A tryptophan, set on a strand near a pair of helical phenylalanines, marked the binding site on the target, the putative pterin-4-alpha-carbinolamine dehydratase of Rhodopseudomonas palustris. A 66-residue minibinder was varied against this surface. All structures and outcomes were computed, and none came from experiment.

Target sequence: MVERLTGRERQQALQSIAGWREVEGRDAIARSFVFTDFNEAFGFMTRVALVAEKADHHPEWRNVYKTVEVVLTTHDAGGVTRRDIDLAAAMNAIAGQFGVA

Starting binder: GEITVEFDLSGYTEEEKEQVRKIAKEHPKEFELVLKVQAKSLNKGKLKAEELRIEKDGIIVRFKRI

In silico complex, binder last:
Amino acid sequence: MVERLTGRERQQALQSIAGWREVEGRDAIARSFVFTDFNEAFGFMTRVALVAEKADHHPEWRNVYKTVEVVLTTHDAGGVTRRDIDLAAAMNAIAGQFGVA
Amino acid sequence: GEITVEFDLSGYTEEEKEQVRKIAKEHPKEFELVLKVQAKSLNKGKLKAEELRIEKDGIIVRFKRI
């Protein structure tokens, strides 16, 4: 089981994933991705879904038309782990393919 | 057991709803995949999509636990 990130390791990991912020009152990270239209938002979610299934690690997310709101945490570890950081990085990379930084 | 997940359209404009419904009709497997992720964020079990339905205010997928 991957352990919850703490201390300096946590801060360094968070610095590696631009656009993500810590959630108030919860050991989790979040980011909103805004696309040009639903087609791009859905394309993003589809690509992320393939990554999530391969990694067996799944985001909490909500889509409102062209916006995808994402929360990442590792329930079994009680907070943010390397698995969340890796998925966040993959999401940023996929969003970049749609021109979203 | 079975799990039913809805892609809720209630907050969308009518133009937005129609675009989503069109995509769901043309790409049902992609909708199944996206909703599977939503279901698995709270449930670690394996799921298989059994049915996708397109309704006025939602896209609904029924999953079977496997």
């Amino acid at each position: 089981m991957v352990e919850r990130l703490t201390g300096r390791e946590r801060q360094q990991a968070l610095q590696s994933i631009a656009g993500w912020r810590e959630v108030e009152g919860r050991d989790a990270i979040a980011r909103s991705f805004v696309f040009t239209d639903f087609n791009e938002a859905f394309g993003f979610m589809t690509r992320v879904a393939l990554v999530a299934e391969k990694a067996d690690h799944h985001p909490e997310w909500r889509n409102v038309y062209k916006t995808v709101e994402v929360v990442l945490t590792t329930h079994d570890a009680g907070g943010v782990t390397r698995r969340d950081i890796d998925l966040a990085a993959a999401m940023n990379a996929i969003a970049g393919q749609f021109g979203v930084a | 057991g079975e799990i039913t997940v809805e892609f809720d359209l209630s907050g969308y404009t009518e133009e937005e709803k129609e675009q989503v419904r069109k995509i769901a009709k043309e790409h049902p497997k992609e909708f199944e995949l996206v909703l599977k992720v939503q279901a698995k964020s709270l449930n670690k079990g394996k799921l298989k999509a059994e049915e996708l339905r397109i309704e006025k205010d939602g896209i609904i997928v029924r999953f079977k636990r496997i």

The binder's first helix, with the preceding strand and loop, covered the region around target F38, N63 and Y65. Its second helix ran from target F42 past A49 to E53, H58 and W61. Each candidate was compared with the parent, the best design at that point. Swaps always refer to binder residues.

## Candidate 1: K40N

K40, in the binder's second helix, formed a salt bridge with target E53 and lay against H58. The calculation was indifferent to K40N, and the parent was kept. Asparagine hydrogen-bonded to E53 and still reached H58, suggesting that a neutral polar group could stand in for the charge.

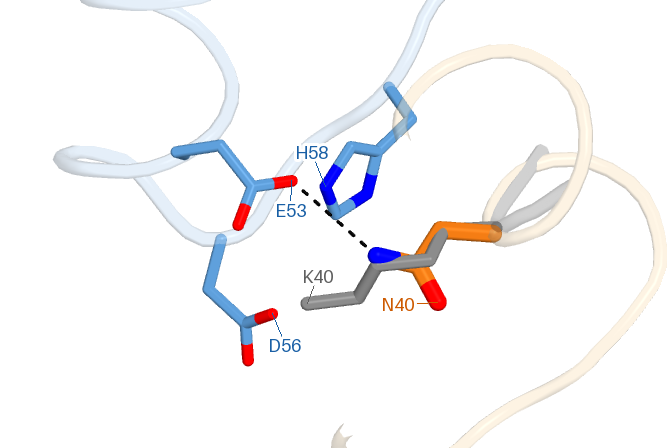
K40N is shown with target E53, D56 and H58, with the old side chain in gray, the new one in orange and target residues in blue. Here and below, any dashes link polar atoms that lie close in one sampled model; the discussion ignores those that don't recur across predictions.

## Candidate 2: E32A+Q38S

Both swaps fell in the second helix, where E32 had no lasting target contact and Q38 only grazed target W61. The pair was slightly favored by the calculation and became the parent. S38 hydrogen-bonded to W61, while A32 stayed out of the interface. A short hydroxyl side chain may have fitted better beside the indole, although its effect was not isolated.

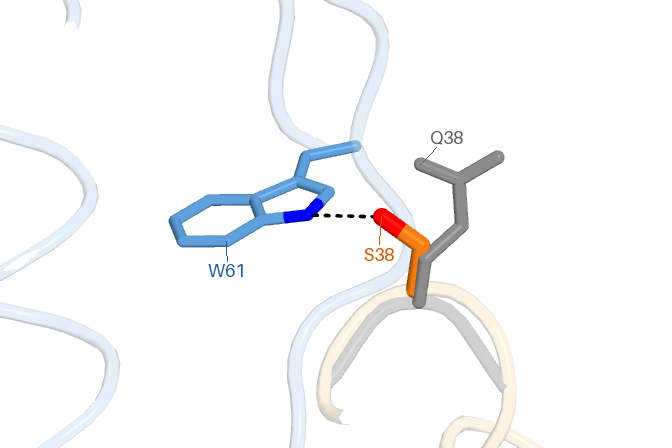
Q38S is shown beside target W61.

## Candidate 3: S41N+L42Y

Further along that helix, S41 rested on target E60, and binder L42 had no regular partner on the target. S41N+L42Y came out about level with the parent and was dropped. N41 hydrogen-bonded to the backbone of target P59, Y42 found no partner, and binder K40 lost its salt bridge. The gain and loss may have offset each other.

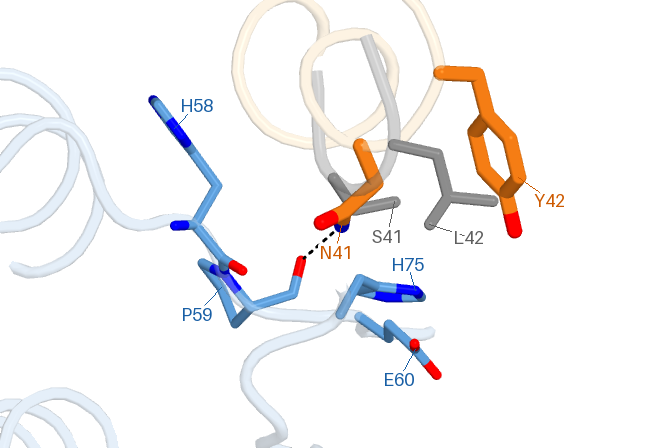
S41N+L42Y is shown with target H58, P59, E60 and H75.

## Candidate 4: E16D

E16D shortened a first-helix residue that leaned on target Y65. The calculation disfavored it, so glutamate stayed. Aspartate scarcely reached the ring, and new contacts from binder Y12 and L33 did not compensate. Since the charge was unchanged, lost packing was a likely cause, perhaps compounded by aspartate's lower helix propensity.

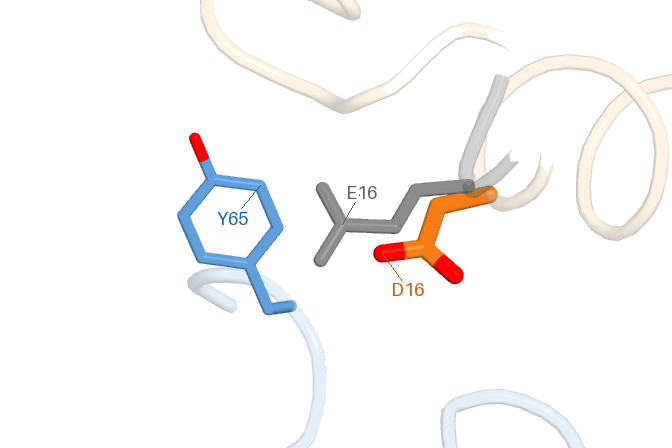
E16D is shown beside target Y65.

## Candidate 5: V37I+I60T

Binder V37 sat in the second helix among target A49, H58, P59 and W61, whereas binder I60, in the third strand, lay outside the interface. V37I+I60T made no appreciable difference and was not retained. Isoleucine kept valine's contacts and added target E53, so the extra methyl group seemed to be accommodated without benefit.

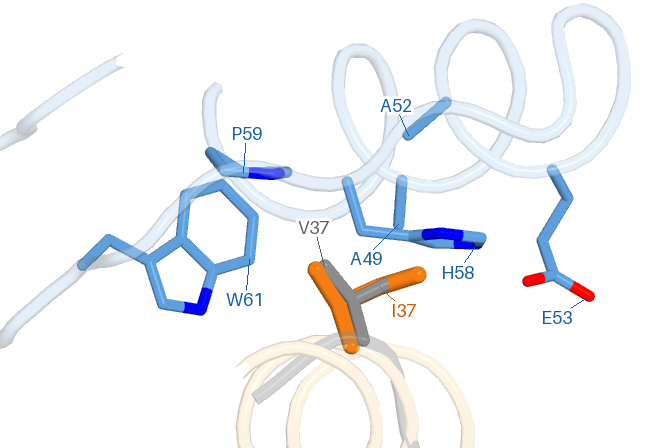
V37I is shown among target A49, A52, E53, H58, P59 and W61.

## Candidate 6: S10K+L42Q

Neither S10, in a binder loop, nor L42, in the second helix, touched the target consistently. S10K+L42Q was favored by the calculation and carried forward. The new residues made no stable contacts either, leaving the gain unexplained by the interface. Altered charge or the removal of an exposed leucine might have contributed.

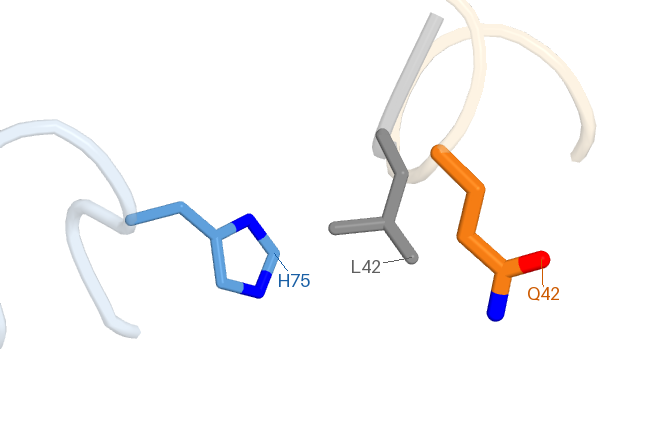
L42Q is shown with target H75.

## Candidate 7: I23V+E30F

I23, in the first helix, contacted target F38, N39 and F42, and E30, in the second, lay across target F42 and T46. With I23V+E30F the assessment hardly moved, and the parent stood. Valine gave up N39 and phenylalanine gave up F42, while binder Q19 gained a hydrogen bond to the backbone of target F38. Modest rearrangement here appeared tolerable.

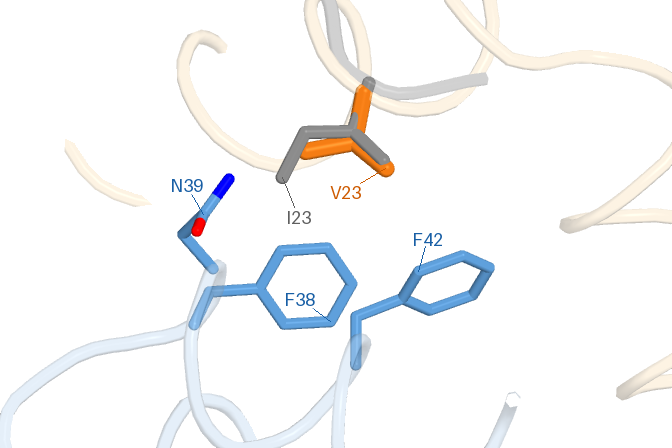
I23V is shown with target F38, N39 and F42.

## Candidate 8: I23H+V34W

I23H replaced the isoleucine facing target F38, N39 and F42, and V34W replaced a second-helix valine seated against target F42, M45 and T46. This candidate was strongly disfavored by the calculation and discarded. H23 hydrogen-bonded to target N39, while W34 reached target F38 and N63 and hydrogen-bonded to T46. However, binder F7 lost target F38, and binder Q19 lost target Y65. The bulky indole plausibly displaced its neighbors, though a polar histidine against the phenylalanines may also have been costly.

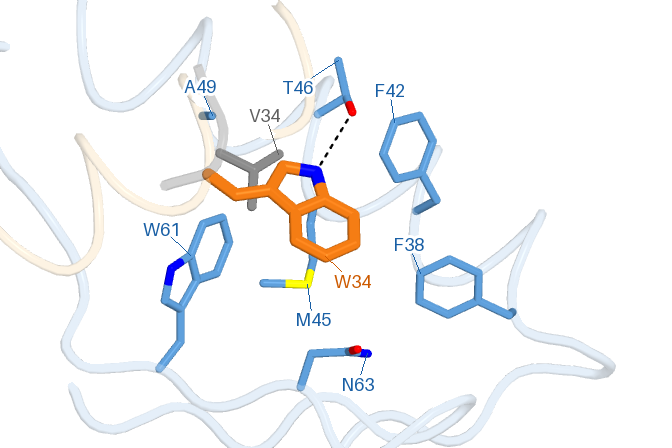
V34W is shown with target F38, F42, M45, T46, A49, W61 and N63.

## Candidate 9: H27N

H27 lay in the loop between the binder's helices, with no persistent target contact. The calculation favored H27N, which passed into the parent. Asparagine settled against target F42. Here the gain belonged to a single swap, and it may have reflected that contact or a loop shape better suited to asparagine.

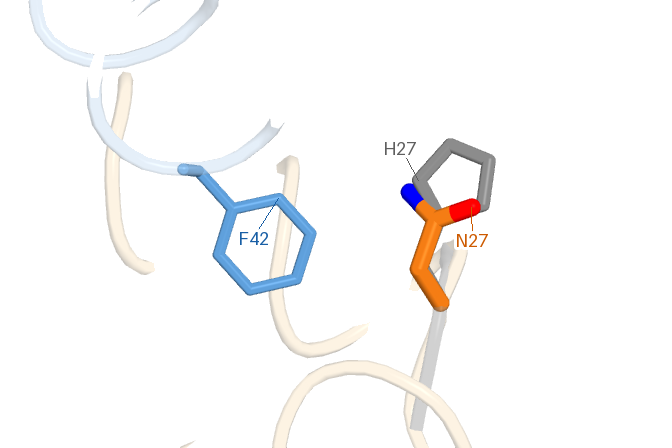
H27N is shown beside target F42.

## Candidate 10: Q19E+E30A

Q19, in the first helix, hydrogen-bonded to target Y65, and binder E30 touched target F42 and T46. Q19E+E30A was neither favored nor disfavored, and was set aside. E19 kept the bond and packed against Y65, but brought its negative charge near target D37, possibly cancelling any benefit. A30 retained only F42, with which binder N27 lost contact.

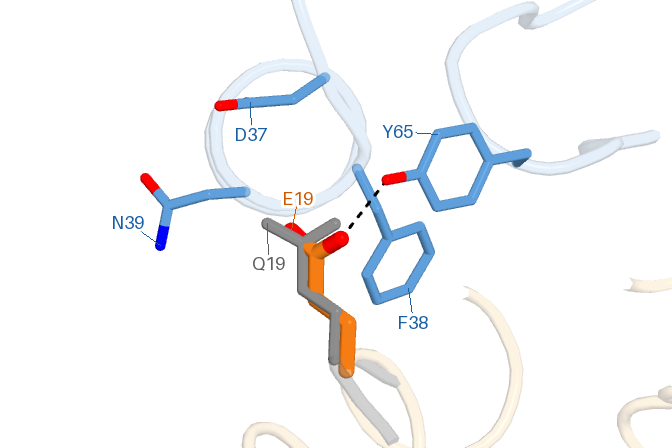
Q19E is shown with target D37, F38, N39 and Y65.

## Candidate 11: F7L+S38Y

F7, on the first strand, lay against target F38 and N63, while binder S38 hydrogen-bonded to target W61. F7L+S38Y roughly matched the parent and did not replace it. Leucine kept only F38, tyrosine merely brushed W61, and the salt bridge from binder K40 disappeared. New contacts from binder Q19 to target D37, F38 and Y65 may have made up the difference.

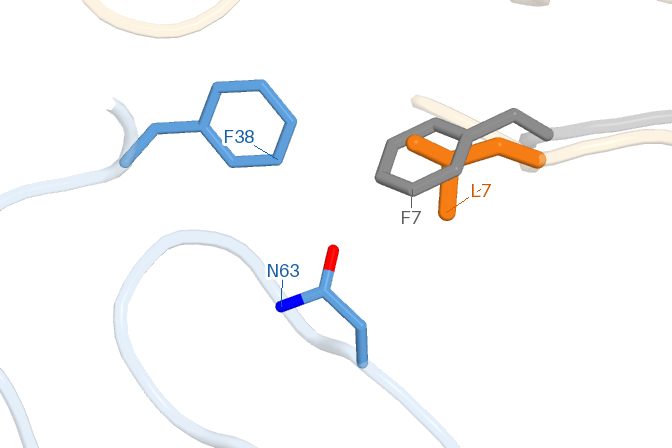
F7L is shown with target F38 and N63.

## Candidate 12: L33T+V37I

In the second helix, L33 covered target A49 and L50, and binder V37 met target A49, H58, P59 and W61. The calculation disfavored L33T+V37I by a wide margin, and neither swap was kept. Threonine hardly reached A49 and lost L50, while isoleucine exchanged H58 for target E53. Because V37I had been tolerated in an earlier parent, suspicion fell mainly on threonine, which offers less nonpolar surface and suits helices less well, but it was never tested alone.

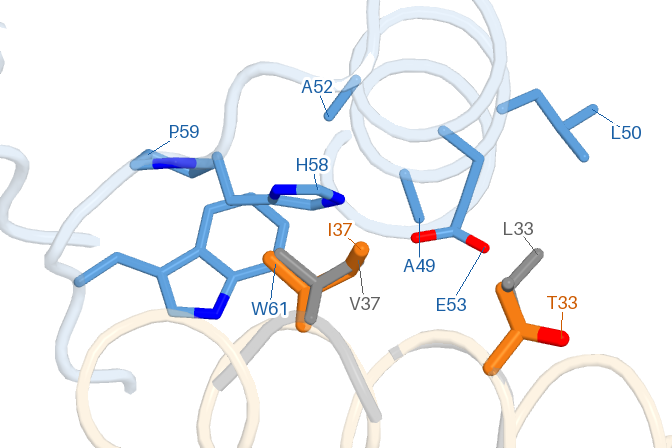
L33T+V37I is shown with target A49, L50, A52, E53, H58, P59 and W61.

## Candidate 13: E16Y+V37M

E16Y changed the glutamate resting on target Y65, and V37M changed the valine among target A49, H58, P59 and W61. The combination was disfavored by the calculation, leaving the parent in place. Y16 contacted target F38 and Y65 and hydrogen-bonded to N63 and the Y65 backbone, while M37 added target E53. Meanwhile, binder F7 lost F38, and binder Y12 and Q19 lost hydrogen bonds to Y65. Either larger residue might have gained its contacts at the expense of the surrounding fit.

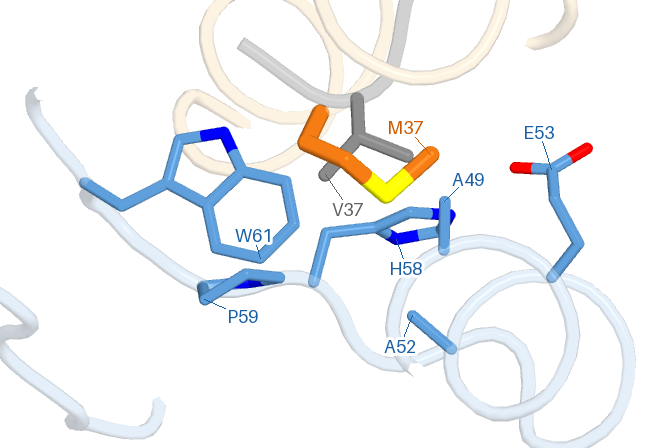
V37M is shown among target A49, A52, E53, H58, P59 and W61.

## Candidate 14: T13S+V37I

T13S altered a loop residue with no settled target contact, and V37I again enlarged the valine between target A49 and W61. Disfavored by the calculation, the pair went no further. S13 remained unengaged, and I37 added target A52 and E53. Binder K40 lost its salt bridge and binder Y12 and N27 lost packing contacts, although binder K44 paired with target D76. Crowding at position 37 was possible, but its earlier tolerance of isoleucine left the cause uncertain.

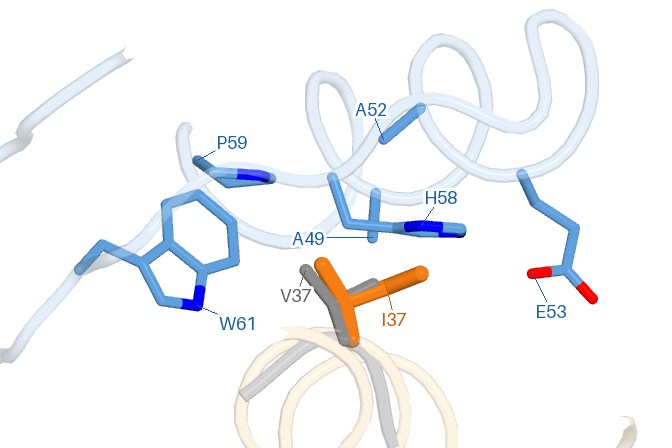
V37I is shown with target A49, A52, E53, H58, P59 and W61.

## Candidate 15: N27E+S38V

Binder N27 touched target F42, and binder S38 hydrogen-bonded to target W61. The calculation disfavored N27E+S38V, and the parent was retained. Both new residues only skimmed those partners, binder V37 lost target H58, and the K40 salt bridge was absent. Valine lacks serine's hydroxyl, but candidate 11 had lost the same bond without a net penalty, so a charged residue in the loop may have shared responsibility.

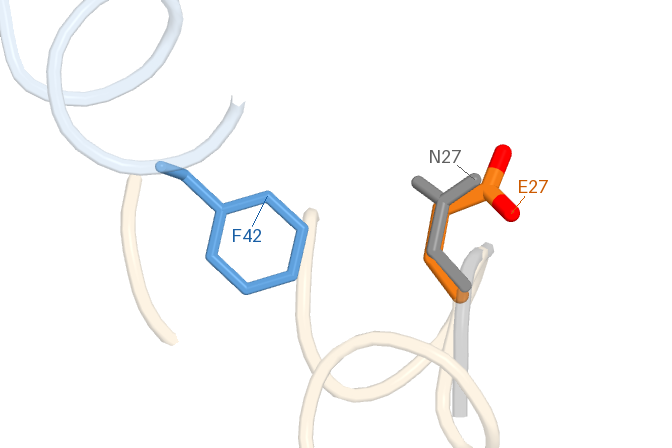
N27E is shown beside target F42.

## Candidate 16: Y12M+E16F

Binder Y12, in the loop before the first helix, contacted target V64 and Y65 and hydrogen-bonded to the Y65 backbone. Binder E16 also lay on Y65. Y12M+E16F was favored by the calculation and adopted. F16 spanned target F38 and Y65, M12 kept Y65, and binder T13 gained packing and a backbone hydrogen bond there. Binder Q19 lost its hydrogen bond, and binder N27 and F31 lost target F42 and F38, respectively. Nonpolar cover over the aromatic rings probably outweighed these losses, though neither swap was isolated.

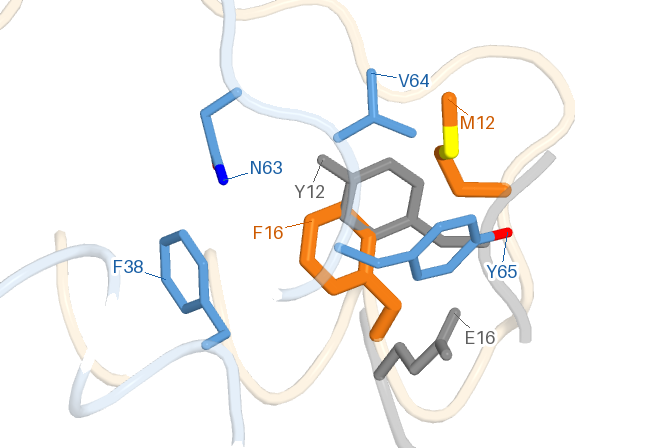
Y12M+E16F is shown with target F38, N63, V64 and Y65.

## The resulting design

Candidate 16 was the best overall and was strongly favored by the calculation over the start. It carried S10K+Y12M+E16F+H27N+E32A+Q38S+L42Q.

Final binder: GEITVEFDLKGMTEEFKEQVRKIAKENPKEFALVLKVSAKSQNKGKLKAEELRIEKDGIIVRFKRI

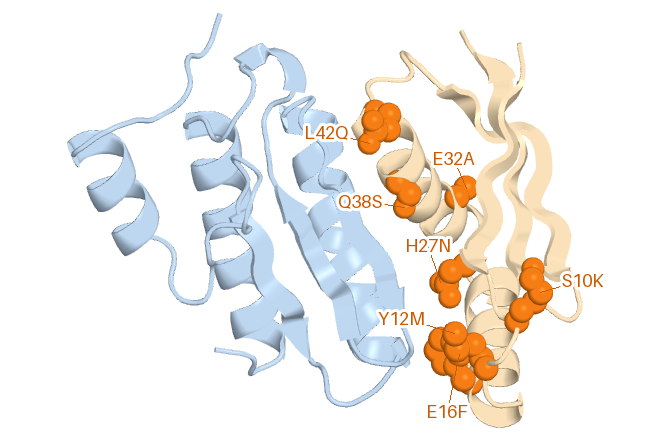
The final complex is shown with the target in pale blue, the binder in pale orange and side chains that differ from the start as orange spheres.

The predictions favored a largely hydrophobic face over target F38, F42 and Y65, supplied by binder F7, M12, F16, V20, I23, F31 and V34. Position 16 appeared to need enough reach to cover Y65, and did best as phenylalanine paired with M12. Along the second helix, the preferred design kept leucine at 33 against target A49 and L50, and compact valines at 34 and 37.

Around that core, the predictions favored asparagine at binder position 27 and, more tentatively, serine at 38 beside target W61. Binder K36 and K40 paired with target E53, although asparagine served about as well at 40. Binder K10 and Q42 were favored together without evident contacts.

The predictions argued against aspartate at 16 and, with the caution owed to paired swaps, against tryptophan at 34 with histidine at 23, threonine at 33, and glutamate at 27 with valine at 38. No candidate that enlarged position 37 was favored, and added contacts alone were a poor guide to predicted binding.